# Substitutions in a minibinder against a STAS domain-containing protein

The target is a STAS domain-containing protein: MLSHTLEHGVLVITVDQDPGIDGRATLTTQITNLVDAHRPAPVVIVLTERADGHAAVSAVLRAHQWCGRLDVLMSVVTHSAPTRRLLENNADSSGPRLVVHARVDTAISTAFTAAV

The starting binder is: MIRVYYNGKLAGPEVPISSLKYEYLIKDSRYVELGPRVSVEIDILEDENELVIDLKDKNKAKSVRIKDPKEKKVTVKFGDIEVVVD

A model of the two together, with the target as the first chain:
């Protein structure tokens, strides 16, 4: 399940259900639709414990590539050290760096400061 | 061989199935960007017996699994995208 809010001009997208391999493309498309609709707002993706596996990580990494093409900042929130490692080790290095935070409030404040 | 067509034209070079890696992450898949928010991503599952094809066309997406891809010819169509696996 995907939900979103706009906080201080930051698009916060929460992924709280694992998409599985079959839902990976749909999740990417849902994220990029929201990014397009709210550009140039910076984006914070929150991966919950239910949605921090390989399929969700892959979808977020593809969405990050799209954000890079739009010059939109994207960061990810996860409490999971393994998930953080997957994100950091596999992020596209040719564009803006994917930043990973442990806390949502930190991610939002960092994204808000960078956008102004 | 894996061939991706967009609007009836071959989009990029064809690749053999054997060129795919067993890791399910973006650096090891075959990814073809066809336009703004139009793409194909192809992965092989760890046991080499199954391809996963993600097709994205603007606000629509589809995932297709192909078992035993080296043993048959499969054509997948989605919008203006066509993927041929043989």
């Amino acid at each position: 399940m995907l939900s979103h809010t706009l906080e201080h001009g930051v698009l916060v997208i929460t992924v709280d259900q694992d998409p599985g391999i079959d839902g990976r493309a749909t999740l990417t498309t849902q994220i990029t639709n929201l990014v397009d609709a709210h550009r140039p707002a910076p984006v914070v993706i929150v991966l919950t414990e239910r949605a921090d596996g390989h399929a969700a990580v892959s979808a977020v990494l593809r969405a990050h590539q799209w954000c890079g093409r739009l010059d939109v900042l994207m960061s990810v929130v996860t409490h999971s050290a393994p998930t953080r490692r997957l994100l950091e080790n596999n992020a596209d290095s040719s564009g803006p760096r994917l930043v990973v935070h442990a806390r949502v409030d930190t991610a939002i404040s960092t994204a808000f400061t960078a956008a102004v | 061989m894996i061939r991706v067509y967009y609007n009836g034209k071959l989009a990029g070079p064809e690749v053999p199935i054997s060129s795919l890696k067993y890791e399910y992450l973006i650096k090891d898949s075959r990814y073809v960007e066809l336009g703004p928010r139009v793409s194909v991503e192809i992965d092989i599952l760890e046991d080499e017996n199954e391809l996963v094809i993600d097709l994205k066309d603007k606000n629509k997406a589809k995932s297709v699994r192909i078992k035993d891809p080296k043993e048959k010819k499969v054509t997948v169509k989605f919008g203006d995208i066509e993927v041929v696996v043989d």

All structures and binding effects here are computed, so experiments might show something different.

## 1. p.Asp54Asn

Predicted binding for the p.Asp54Asn mutant shows a loss relative to the starting binder, our first template. The binder's Asp54, on strand 4, forms a salt bridge with target Arg24 and rests against Ala25. Asparagine is similar in size but neutral, so the charge probably matters. The mutant cannot be placed reliably on the target, and Asp54 stays.

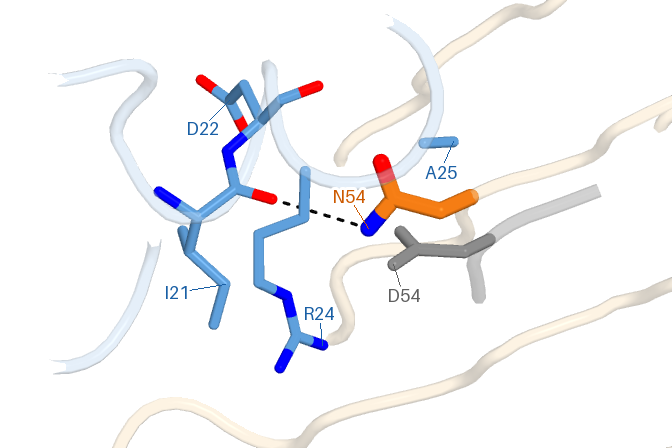
The p.Asp54Asn site, with the old side chain gray, the new one orange, and target Ile21, Asp22, Arg24 and Ala25 blue. Only one of the repeated predictions is pictured each time, with dashes for its possible hydrogen bonds; the text counts only contacts that most of the models share.

## 2. p.Arg37Leu

The computed effect of p.Arg37Leu on binding is unfavorable. From a binder loop, Arg37 hydrogen-bonds to target Asn33, pairs with Asp36 and lies against Trp66. Leucine can supply neither polar interaction, a likely cause of the loss, although the mutant's position is too uncertain to reveal its contacts.

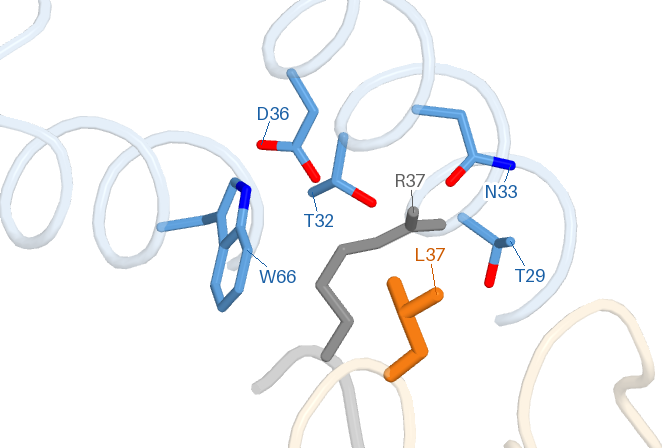
The p.Arg37Leu site with target Thr29, Thr32, Asn33, Asp36 and Trp66.

## 3. p.Lys56Ile

It seems that p.Lys56Ile, placed in the template, is highly favorable to predicted binding. On strand 4, lysine touches target Ala25 and Thr28; isoleucine keeps both and adds Thr29. A branched, uncharged side chain plausibly suits the methyl groups along this helix better. Elsewhere, binder Arg37 gains contact with target Thr32, while binder Glu41 stops packing against target Arg62. This mutant becomes the template.

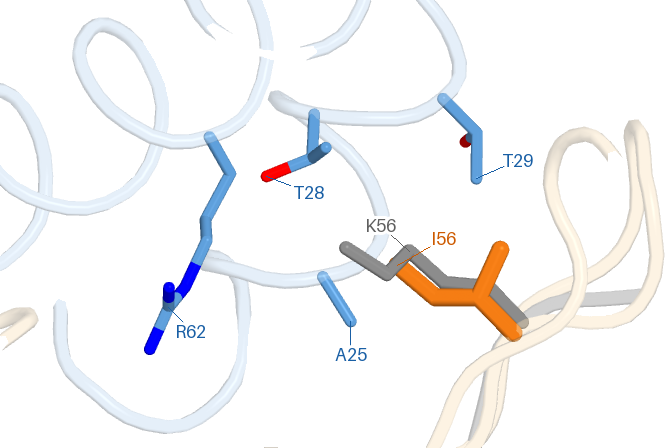
The p.Lys56Ile site with target Ala25, Thr28, Thr29 and Arg62.

## 4. p.Tyr22Ile

The prediction for p.Tyr22Ile is roughly affinity-neutral. The loop tyrosine leans on target Ile21, whereas isoleucine makes no lasting contact, suggesting that this interaction contributes little. The template keeps Tyr22.

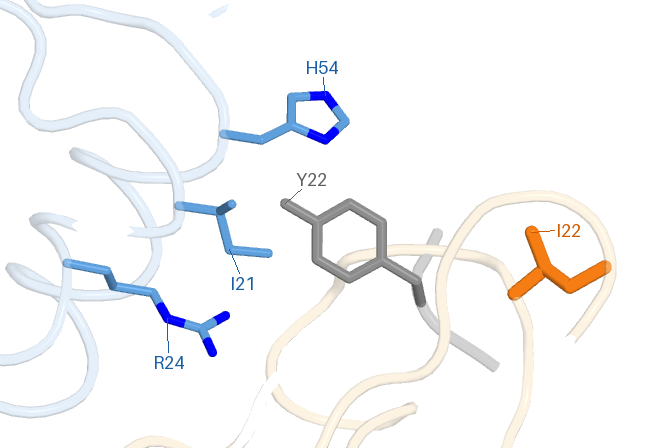
The p.Tyr22Ile site with target Ile21, Arg24 and His54.

## 5. p.Glu33Gln

With p.Glu33Gln in place, the target is predicted to be engaged less well than by the template. Glu33, on strand 2, lies against target Arg69 and forms a salt bridge with it, while neutral glutamine only grazes it. New contacts from binder Tyr24 to target Ile21 and from binder Ser63 to the target's Asp22 backbone apparently cannot replace the charge pair.

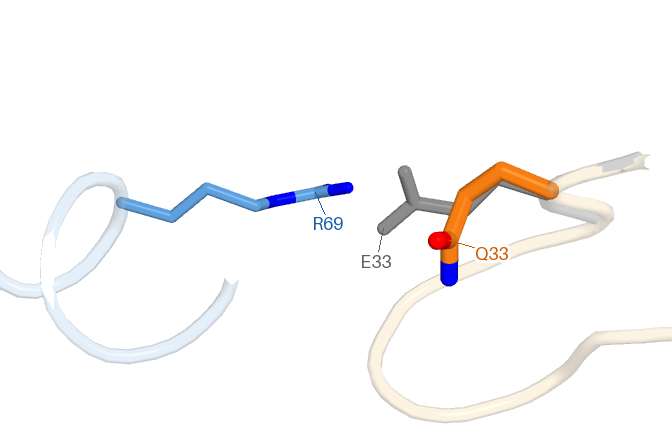
The p.Glu33Gln site with target Arg69.

## 6. p.Asp28Pro

Modelled binding for p.Asp28Pro shows a gain over the template. The loop aspartate has no stable partner, but proline sits against target Arg62. Nearby, binder Leu25 gains contact with target Ile21 and backbone hydrogen bonds to Arg24 and Ser58, while binder Ile26 and Tyr31 release target Leu61 and Arg62, respectively. Proline restricts the backbone and may favor a loop shape that fits better. It is carried forward.

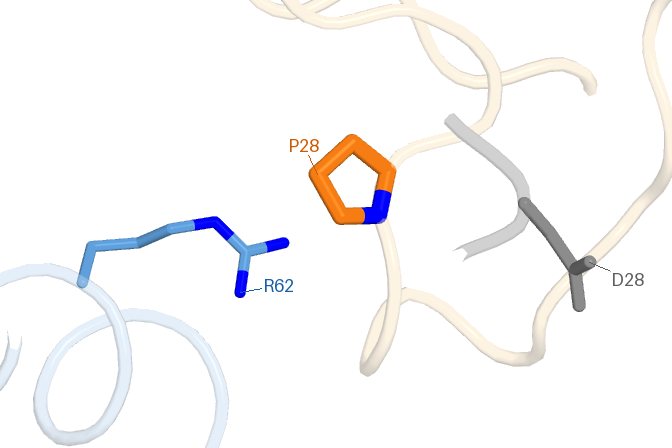
The p.Asp28Pro site with target Arg62, the old binder overlaid on the new pose.

## 7. p.Ala61Asn

For p.Ala61Asn, the predicted effect on binding is favorable. Alanine on strand 5 touches only target Ala25. Asparagine also reaches Thr26, hydrogen-bonding to its side chain and backbone. These bonds seem to outweigh the loss of binder Leu25's bond to target Arg24 and binder Ile56's contact with target Thr29. Asn61 joins the template.

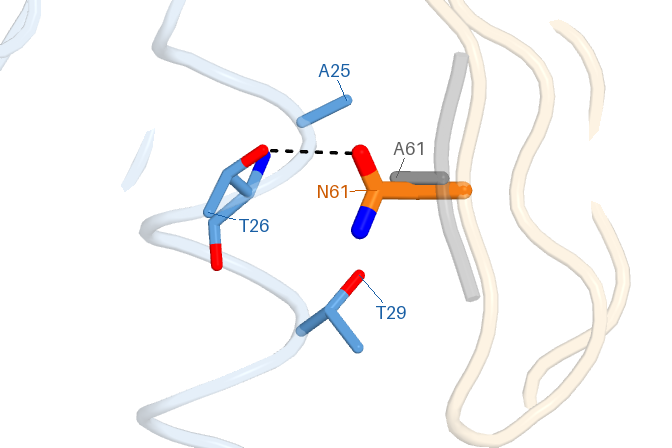
The p.Ala61Asn site with target Ala25, Thr26 and Thr29.

## 8. p.Pro36Trp

Placed in the template, p.Pro36Trp seems inconsequential for computed binding. The loop proline touches target Trp66, and tryptophan extends to Arg69 and Leu70 as well. Binder Glu33 gains contact with target Trp66 as binder Arg37 loses it, so the changes may cancel. Pro36 stays.

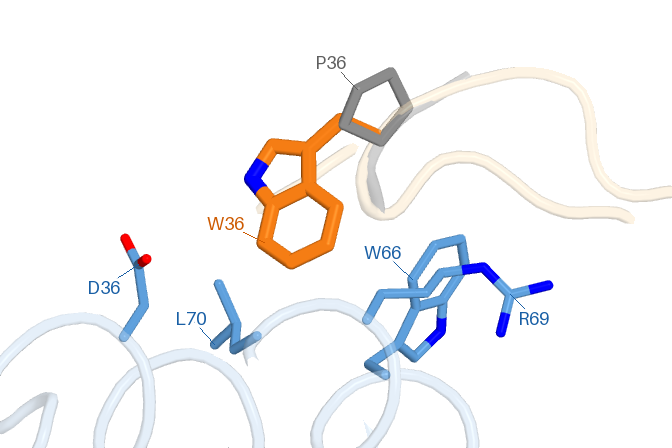
The p.Pro36Trp site with target Asp36, Trp66, Arg69 and Leu70.

## 9. p.Lys62Tyr

The substitution p.Lys62Tyr is modelled as about affinity-neutral. Lys62, on strand 5, only brushes target Ala25, and tyrosine finds no consistent partner, as suits a peripheral position. The template is unchanged.

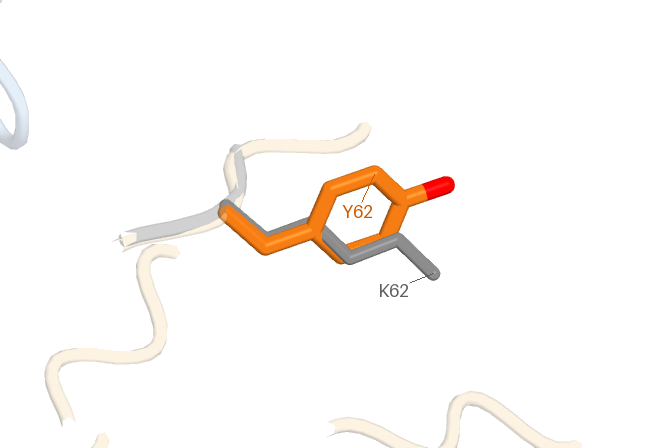
The p.Lys62Tyr site, with no target residue near enough to draw.

## 10. p.Lys60Arg

With p.Lys60Arg, the binder is expected to engage the target about as well as the template does. Both side chains are positive and merely skim target Thr29 from strand 5, so little changes. Lys60 stays.

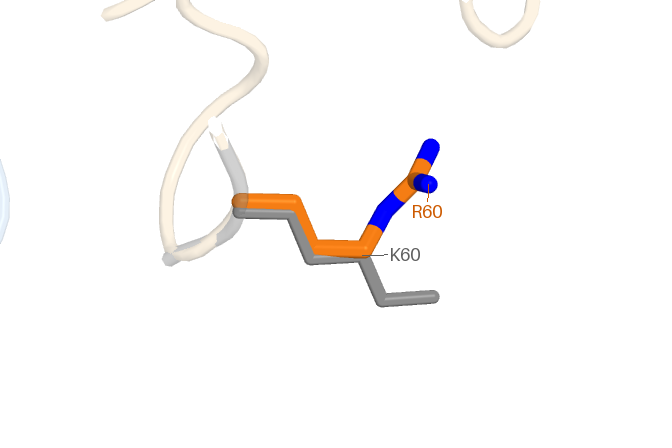
The p.Lys60Arg site, with no target residue within drawing range.

## 11. p.Arg37Gly

For the p.Arg37Gly mutant, predicted binding falls below the template's. Glycine gives up hydrogen bonds to target Thr32 and Asn33 and the salt bridge to Asp36, and hardly reaches Trp66. Binder Ile56 and Asn61 both gain contact with target Thr29, but lose Ala25 and the Thr26 backbone bond, respectively. Together with the leucine result, this suggests that the loop needs arginine's long, polar reach.

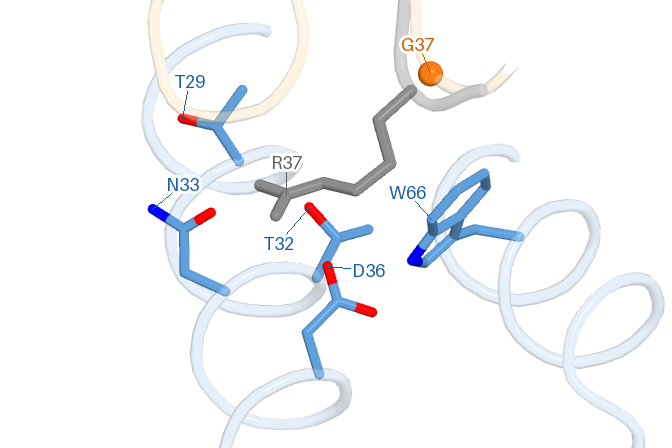
The p.Arg37Gly site with target Thr29, Thr32, Asn33, Asp36 and Trp66.

## 12. p.Ile26Val

The computed effect of p.Ile26Val on binding is essentially null. The loop isoleucine touches target His54, Val57 and Asn90. Valine trades His54 for Leu61 and retains the backbone hydrogen bond to target Arg62. A smaller branched hydrophobe appears adequate, but the template keeps Ile26.

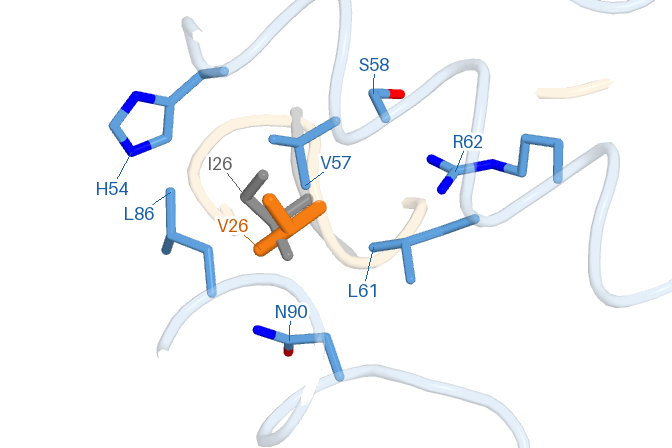
The p.Ile26Val site with target His54, Val57, Ser58, Leu61, Arg62, Leu86 and Asn90.

## 13. p.Ile26Thr and p.Pro36Asp

Together, p.Ile26Thr and p.Pro36Asp seem highly unfavorable to predicted binding. Binder Thr26 hydrogen-bonds to target Asn90 but loses isoleucine's packing, and both it and binder Leu25 lose their backbone bonds to target Arg62. In the other loop, binder Asp36 keeps contact with target Trp66 and adds a salt bridge to Arg69. Since similarly sized valine is tolerated at position 26, threonine's polarity is a reasonable suspect, but neither substitution is tested alone. Neither is kept.

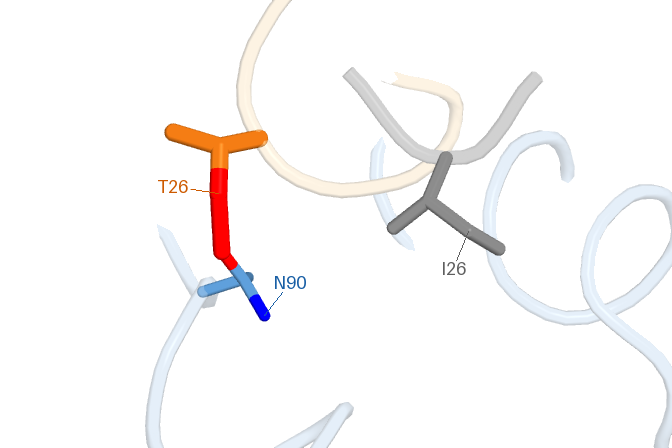
The p.Ile26Thr site with target Asn90, the old binder overlaid on the new pose.

## 14. p.Asn61Lys

The prediction for p.Asn61Lys is strongly affinity-reducing. Asparagine fits against target Ala25 and hydrogen-bonds to Thr26, whereas the lysine mutant has no dependable bound arrangement. Since even alanine is accommodated here, lysine's length or charge may be disruptive beyond the missing bonds.

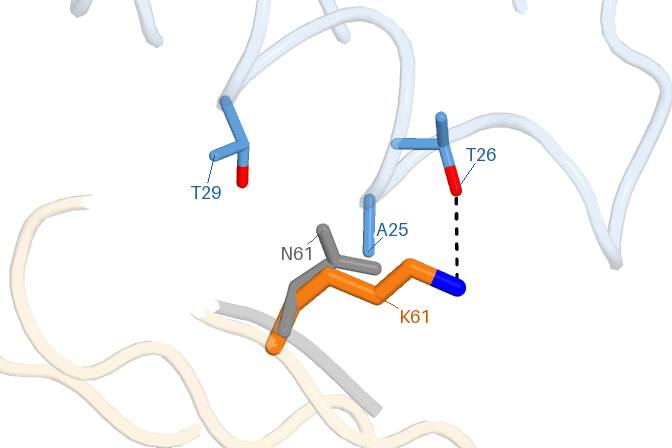
The p.Asn61Lys site with target Ala25, Thr26 and Thr29.

## 15. p.Ile56Trp

With p.Ile56Trp in place, modelled engagement of the target is worse than the template's. Tryptophan retains target Ala25 and Thr28 and adds a hydrogen bond to the Ala25 backbone, while binder Ser39 meets target Trp66. However, binder Arg37 loses packing with target Asn33, and binder Asn61 loses its bond to the target's Thr26 backbone. The bulky ring may unsettle these neighbors, and Ile56 stays.

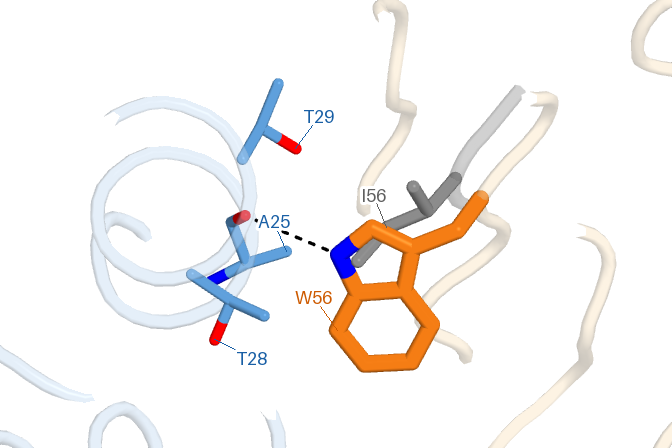
The p.Ile56Trp site with target Ala25, Thr28 and Thr29.

## 16. p.Leu25Phe and p.Asp43Phe

Predicted binding for p.Leu25Phe with p.Asp43Phe shows a gain over the template. In the loop, Phe25 keeps target Ile21 and Arg24 and adds Ala55, but loses backbone bonds to Ser58 and Arg62. On strand 3, Phe43 lies against target Arg24 in place of a salt bridge; aromatic rings often pair well with arginine.

The loop's other contacts shift too. The backbones of binder Tyr24 and Ile26 bond to target His54 and Ser58, respectively, and binder Lys27 meets target Asn90. Binder Ile26 releases target Val57 and, like Pro28, loses target Arg62. The gain cannot be assigned to either substitution alone, and both enter the template.

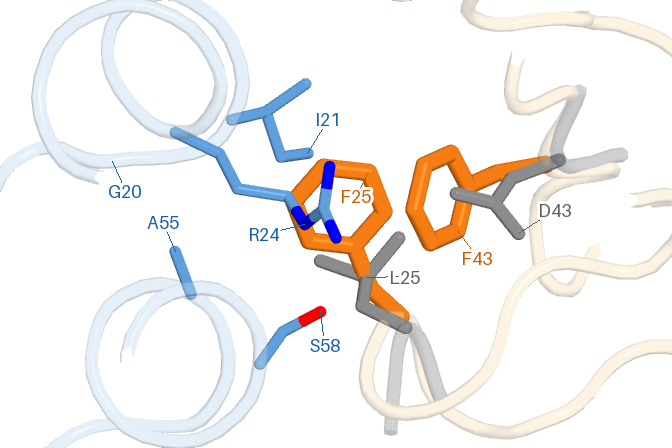
The p.Leu25Phe and p.Asp43Phe sites with target Gly20, Ile21, Arg24, Ala55 and Ser58.

## 17. p.Lys60Tyr

For p.Lys60Tyr, the expected effect on binding is about null. Like lysine and arginine, tyrosine scarcely reaches target Thr29, and a new contact between binder Asn59 and target Asn33 brings no evident benefit. Lys60 stays.

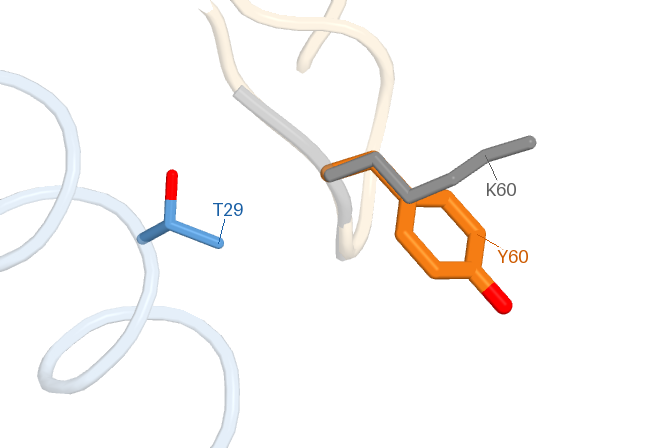
The p.Lys60Tyr site with target Thr29.

## What this target wants from a binder

The best design carries p.Leu25Phe, p.Asp28Pro, p.Asp43Phe, p.Lys56Ile and p.Ala61Asn. It has a confidently modelled interface and is predicted to bind far better than the starting binder.

Its sequence is: MIRVYYNGKLAGPEVPISSLKYEYFIKPSRYVELGPRVSVEIFILEDENELVIDLIDKNKNKSVRIKDPKEKKVTVKFGDIEVVVD

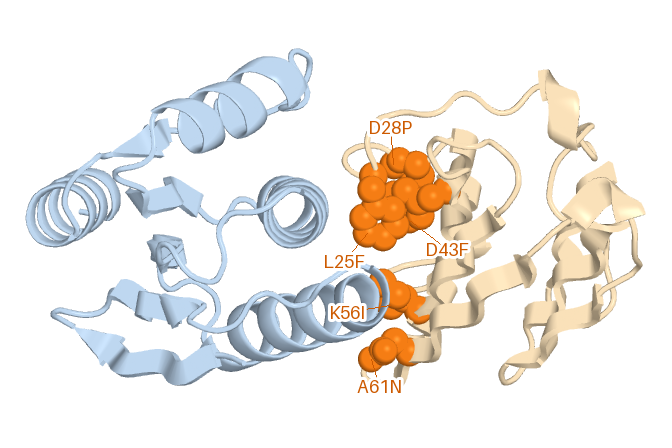
The final complex, with the target pale blue, the binder pale orange and the side chains that differ from the start as orange spheres.

The predictions favor complementary charges at three binder positions: Asp54 for target Arg24, Glu33 for target Arg69, and Arg37 for target Asp36 and its polar neighbors. Along the target helix bearing Ala25, Thr26 and Thr28, they favor a moderately sized hydrophobe at binder position 56 and a short, neutral hydrogen-bonding side chain at 61. In the binder's loop, they favor proline at 28 and isoleucine or valine at 26. Phenylalanines at binder positions 25 and 43 are favored as a pair around target Arg24.

The predictions argue against neutralizing the three charged anchors, placing lysine or tryptophan at 56 or lysine at 61, and combining threonine at 26 with aspartate at 36. The single substitutions at binder positions 22, 36, 60 and 62 make little predicted difference, even when they add contacts.